# Shaping a nanobody to a mixed polar and nonpolar surface

The site on this DUF541 domain-containing protein, from Gemmatimonadota, sets nonpolar side chains among charged ones, across helices, strands and loops. A nanobody binding there has to cover greasy surface without stranding the polar groups beside it. All structures and binding effects below are model predictions, and experiments might show something different.

Target sequence: MRTSITALALAAAALAVNARAADAQTTPPVLRVTGTGEVRAAPDQAVADFAVETRGSTAREAGAQNAQTMERVIAALVRAGVPRDRIDTRDYNVYPEYDPRPRPEGGEPPVIGYRVNNTVSATLYELDRVGTVIDAALASGVNRVNGVRFGLRDPQRFRQQAIADAVRRARADAEAMAGALNLQLGLVREAQTGADVYAPPPPMPQAMMARAEMASDAVTPITPGELTVRATVSVVYAVSQMM

Starting nanobody: QVQLQESGGGLVQAGGSLTLSCAVSGLTFSLLQNGWFRQAPGKEREFVAAIIILTGRTYYTDSVKGRFTISRDNAKNTVFLQMNSLKPEDTAVYYCAAQGGIVVDYDRLREYVDYWGQGTQVTVSS

In silico complex, binder last:
């Protein structure tokens, strides 16, 4: 009889030990936060696309005229201060031109000539010279300017600053949440940037356009406003109970 | 997104003067060129004058050179056409135009206009 009582006590202790071991395999507690960071930056480059369009009775004639004109355009851009290595050829297209007159019988209109369109891009780092460069291009034979795009020379540098700001904001939120929950914020378990989210191109800042439009009697050239570079991060922190 | 509103049209005697205005509103930052076109009854809309916003360079059709002046008040986003020494053949509906690019082949400028006003009538009596 004494042996049976001792065996039951050891079995109960073994079951209690196994129950505690099972509890030790639970998922560690974590705190998940998202941060959004921003960096404002003034544009430090402009890209202008310059097109030369020529016409001729043959594709060869239109193309030869185009090449001659474009050679003068590139030389004029270089003289206006655009380094040759910042002048890039974009598109070269040849189009037939058809007789626009109505045909009573229908059918395909005849070809009456050819049009050649050739486009180069110029990148400028001195934004106050955009007008001067446009004037030089127009004087040398450019028929069309397809717009001016303002941007950043090193957008990755500003993205990295925005990531750092996003992490600081995420940590501040995690610290506030941990404090309210009576938890200690631990080490980073996971961190991820929001690199898979497509952001639309940043619009030109409306505040700069609004100020320019409100300025009475101001002689201000059209200038781009600041760009906003955003980044989002997700961070997972380990947490523990406060003692 | 961009809206154009012309004003200043009317009836004027030959040899007289008239000033057209065009108020430009909306997202105007992207605009690089403004212009004026005109359309006489039974004719195609024809180029009159253009101004390049960034440079202030102006262009005119031959029939109006020395008589018409295009200008722009950047602070007010307003384009003007000063018409002097008016002739009966200047009678037309005048349209303000705006675009995001610059085109100097004026035979084709109409094809590249992004925004049109509704027009203002100018009538020149003999």

Numbering runs sequentially along each chain, not by an antibody scheme. Each round modified the template, meaning the best design so far, and was compared with it.

## Round 1

L32F with I102K was predicted to be severely damaging. In CDR1, L32 had rested against target G147. In CDR3, I102 had touched target L138 and V145 and made a backbone hydrogen bond to V145. The variant could not be placed reliably, perhaps because lysine brought charge into a nonpolar patch.

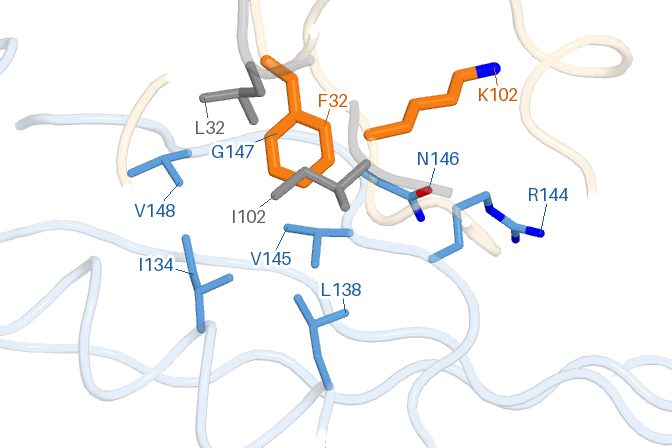
I102K and L32F overlaid on the template pose near target L138, V145 and G147, with old side chains gray, new ones orange and target residues blue. The close-ups each come from a single predicted structure, whose polar contacts are dashed; some don't hold up in repeat predictions, and the text doesn't count them.

## Round 2

Combining L32S and Y112D was also predicted to be very damaging, and left the binding geometry uncertain. Y112, in CDR3, had lain against target R144 and hydrogen-bonded to it. Aspartate might suit an arginine, but both replacements gave up nonpolar surface.

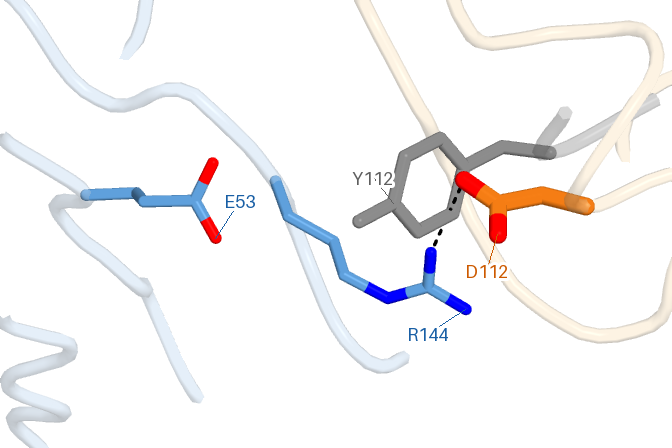
Y112D beside target E53 and R144.

## Round 3

L32F, V104I and Y112F were predicted to be highly damaging together. V104, in CDR3, had touched target N143 and shared a backbone hydrogen bond with it. No dependable complex emerged. The recurrence of L32F suggested that an aromatic ring might be too bulky by target G147.

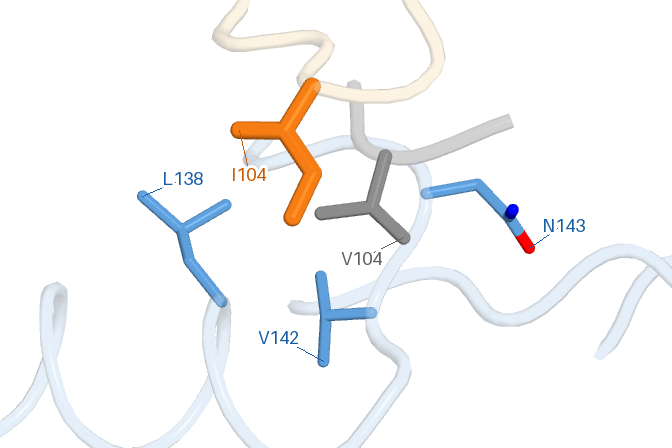
V104I near target L138, V142 and N143.

## Round 4

The prediction for L27I with L54A was plainly damaging. L27 (CDR1) had grazed target Q206, and L54 (CDR2) target V130 and I134. Neither new residue kept a steady contact, and the nanobody shifted. Alanine was probably too short to reach the helix.

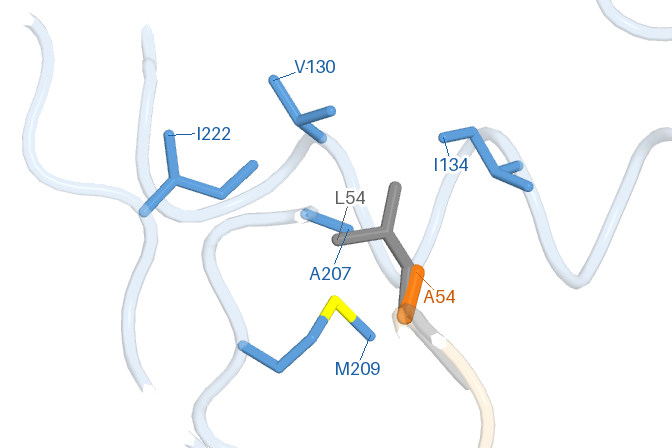
L54A near target V130, I134 and M209.

## Round 5

G26L, G100N and I102L were predicted to be severely damaging, with no credible placement. G26 (CDR1) had lacked a steady contact, and G100 (CDR3) had only brushed target G147. Losing glycines may have strained the loops, or leucine's different branching may have fitted poorly against target L138 and V145.

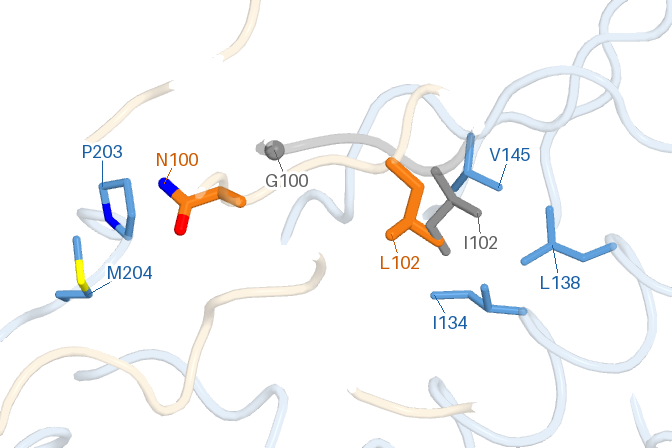
I102L and G100N with target I134, L138 and V145.

## Round 6

I53V, R57K and G101D gave a strongly damaging prediction and an unresolved binding mode. In CDR2, I53 had held no steady contact, while R57 had formed a salt bridge with target D135. G101, in CDR3, had skimmed target V145 and G147, possibly leaving little room for a carboxylate.

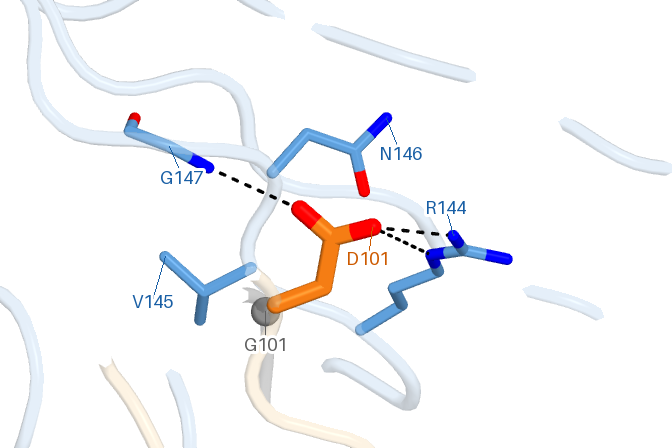
G101D along target R144 to G147.

## Round 7

G101S with Y112A was predicted to be advantageous, and the variant became the template. S101 hydrogen-bonded to target R144, which A112 now only grazed, so a small hydroxyl seemed to take over the tyrosine's polar role. The nanobody shifted: L32 reached target V148, T55 reached target I134, and D107 formed a salt bridge with target R55. Neither replacement could be credited alone.

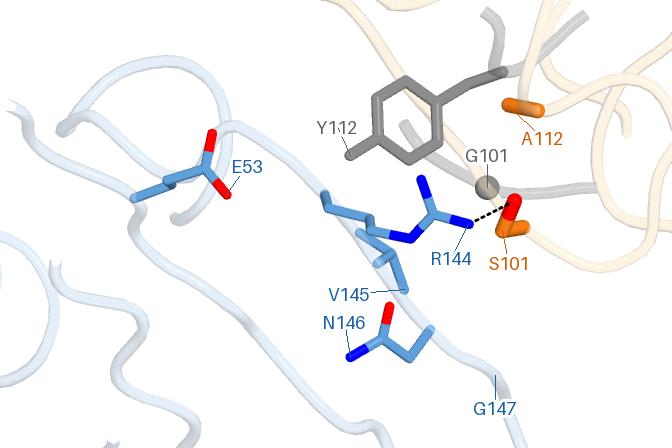
G101S and Y112A around target E53, R144 and N146.

## Round 8

G100D, I102W and A112V were predicted to be very damaging. G100 had lightly touched target N146 and G147, while I102 had nestled among target I134, L138 and V145. No reliable arrangement was found, plausibly because tryptophan overfilled that patch.

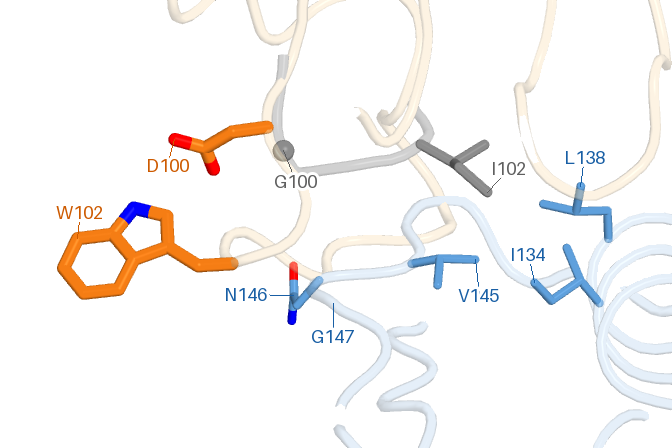
I102W and G100D overlaid on the template pose near target I134, L138, V145 and G147.

## Round 9

For L32I, G100D and A112S, the predicted effect was again highly damaging, with the complex poorly defined. L32 had covered target G147 and V148, and A112 had just reached target R144. Branching nearer the backbone at 32, or an acid at 100, could have been responsible.

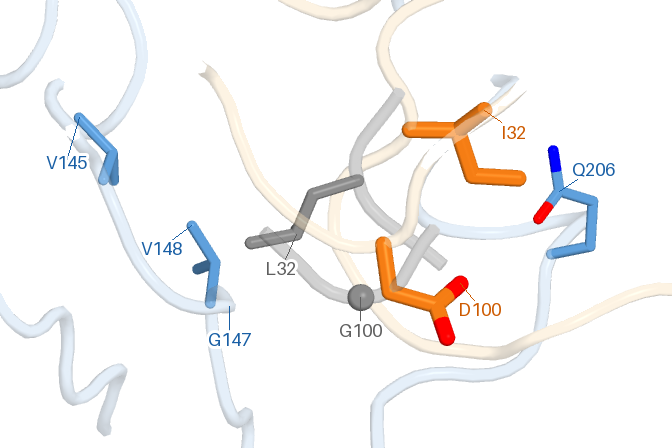
L32I and G100D near target V145, G147 and V148.

## Round 10

F29Y, T55S and Y106E were predicted to be advantageous, and all three entered the template. In CDR1, slight contact between F29 and target M204 gave way to Y29 lying against target P203, a common pairing of aromatic ring and proline. In CDR2, T55 had touched target G131, I134 and D135; S55 stayed against G131 and hydrogen-bonded to D135. Position 106, in CDR3, had no steady contact before or after.

As the nanobody moved, L54 gained target M204 and V104 lost its backbone bond to target N143. The new contacts may have outweighed that loss.

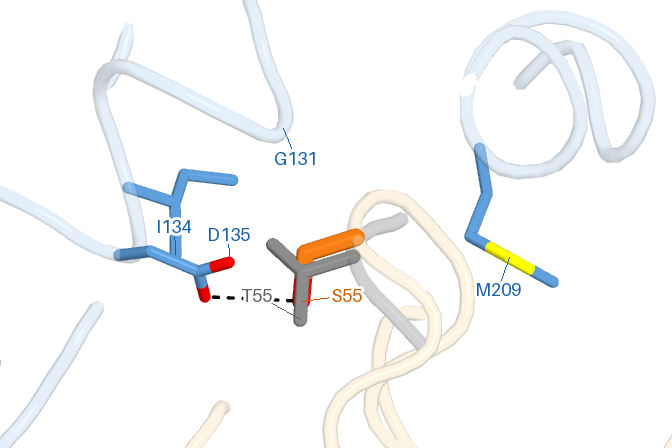
T55S beside target G131, I134 and D135.

## Round 11

Y29F with I53N was predicted to be damaging. F29 met target M204 and P224 instead of P203, and N53 lost the isoleucine's contact with target M209. In the shifted complex, V104 regained its backbone bond, but left target L138, while L54 left target M204 and R57 left target D135. The lost nonpolar coverage probably mattered more than the restored bond.

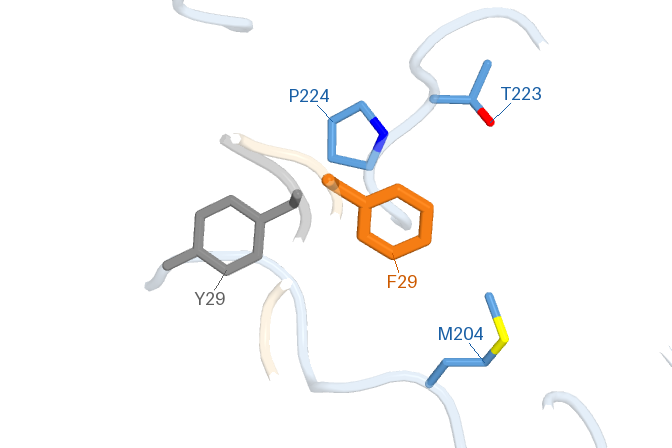
Y29F near target M204, T223 and P224, with the template overlaid on the new pose.

## Round 12

Y29D and I102T were predicted to be severely damaging, and no trustworthy pose remained. Both put smaller, more polar groups where the template had met nonpolar surface: target P203 for Y29, and target I134, L138 and V145 for I102.

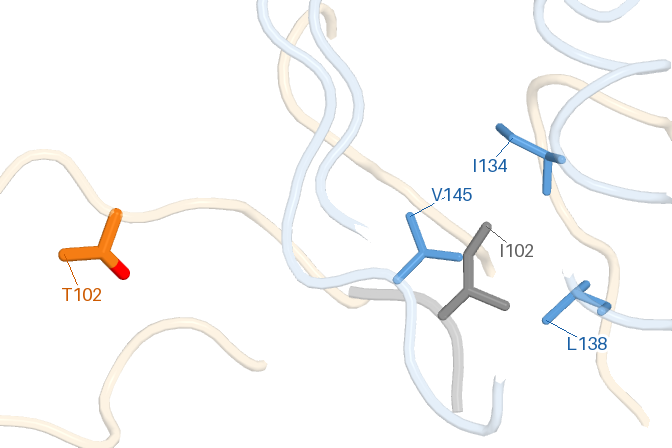
I102T overlaid on the template pose among target I134, L138 and V145.

## Round 13

V104I with E111G was predicted to be tolerated, changing little, so the template was kept. Like valine, I104 touched target L138 and N143, and it recovered the backbone bond to N143. The nanobody shifted and S101 lost its bond to target R144, perhaps an even trade. Position 111, in CDR3, made no steady contact either way.

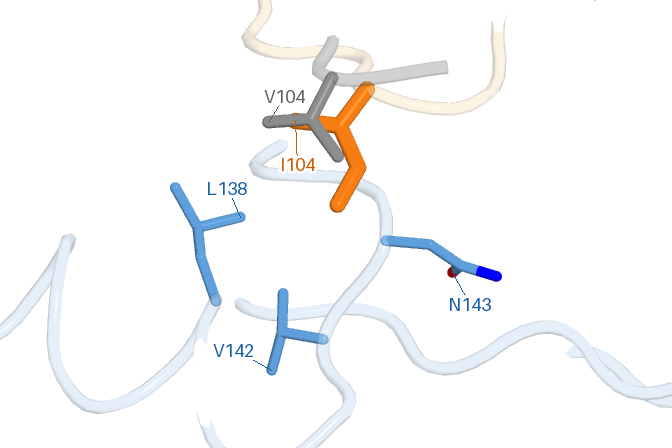
V104I beside target L138, V142 and N143.

## Round 14

Together, I52L, L54Q and V103P were predicted to be very damaging, leaving the placement in doubt. I52 (CDR2) had brushed target L138, L54 had spanned target I134, V148 and M204, and V103 (CDR3) had leaned on target R144. Glutamine may have been too polar for that cluster, and proline may have distorted the backbone next to I102.

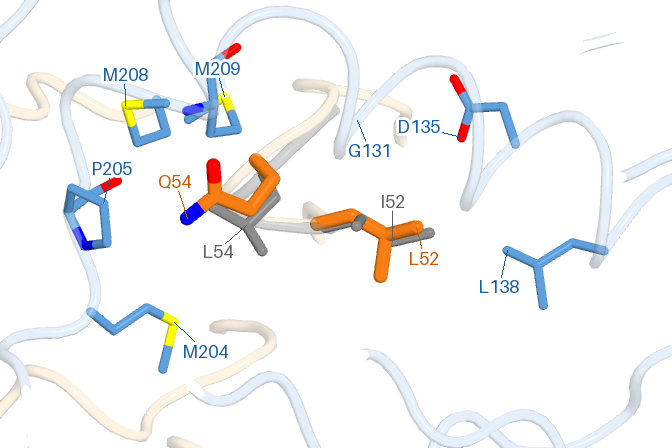
L54Q and I52L overlaid on the template pose near target D135, L138 and M204.

## Round 15

R57K, G100K and V104I were predicted to be tolerated, with no net gain, and were not carried forward. K57 kept a positive side chain against target D135, K100 grazed target N146 and G147 as glycine had, and I104 held target L138 but not N143. Evidently position 100 did not require glycine.

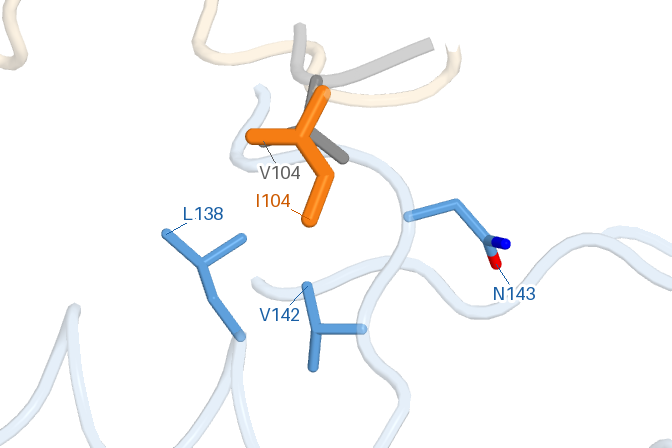
V104I with target L138, V142 and N143.

## Round 16

G100K with L109I gave a neutral prediction: it was tolerated, and the template stood. K100 only skimmed target N146, and position 109, in CDR3, had no steady contact with either side chain. Framework N74 gained target M208 while L54 lost target M204, changes that may have cancelled.

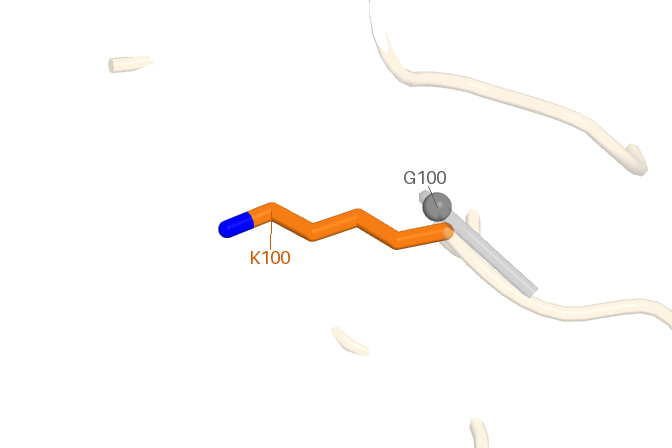
Close-up of G100K, with no target residue near enough to draw.

## What the predictions favor

The best design came from round 10 and carried F29Y, T55S, G101S, Y106E and Y112A. It was predicted to bind far better than the start, through a confidently modelled interface.

Final nanobody: QVQLQESGGGLVQAGGSLTLSCAVSGLTYSLLQNGWFRQAPGKEREFVAAIIILSGRTYYTDSVKGRFTISRDNAKNTVFLQMNSLKPEDTAVYYCAAQGSIVVDEDRLREAVDYWGQGTQVTVSS

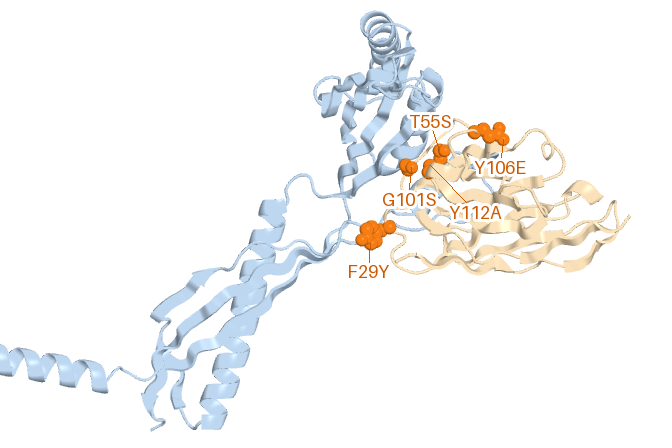
The final complex, with the target pale blue, the nanobody pale orange and side chains that differ from the start as orange spheres.

The predictions favor an aliphatic core: I102 against target I134, L138 and V145, with its backbone bonded to V145; L32 over target G147 and V148; L54 across target I134, V148 and M204; and I53 on target M209. Around it, they favor tyrosine at 29 against target P203, V103 along target R144, and valine or isoleucine at 104 by target L138.

At the polar rim, they favor small hydroxyls, S55 for target D135 and S101 for target R144, with a small residue at 112. Arginine or lysine suits 57, beside target D135, and R108 pairs with target E53 despite lying near target R55.

The changes to avoid are added bulk, polarity or altered branching at 32 and 102, shorter or polar residues at 54, and aspartate at 29, 100 or 101. Because every round combined replacements, these preferences remain inferences.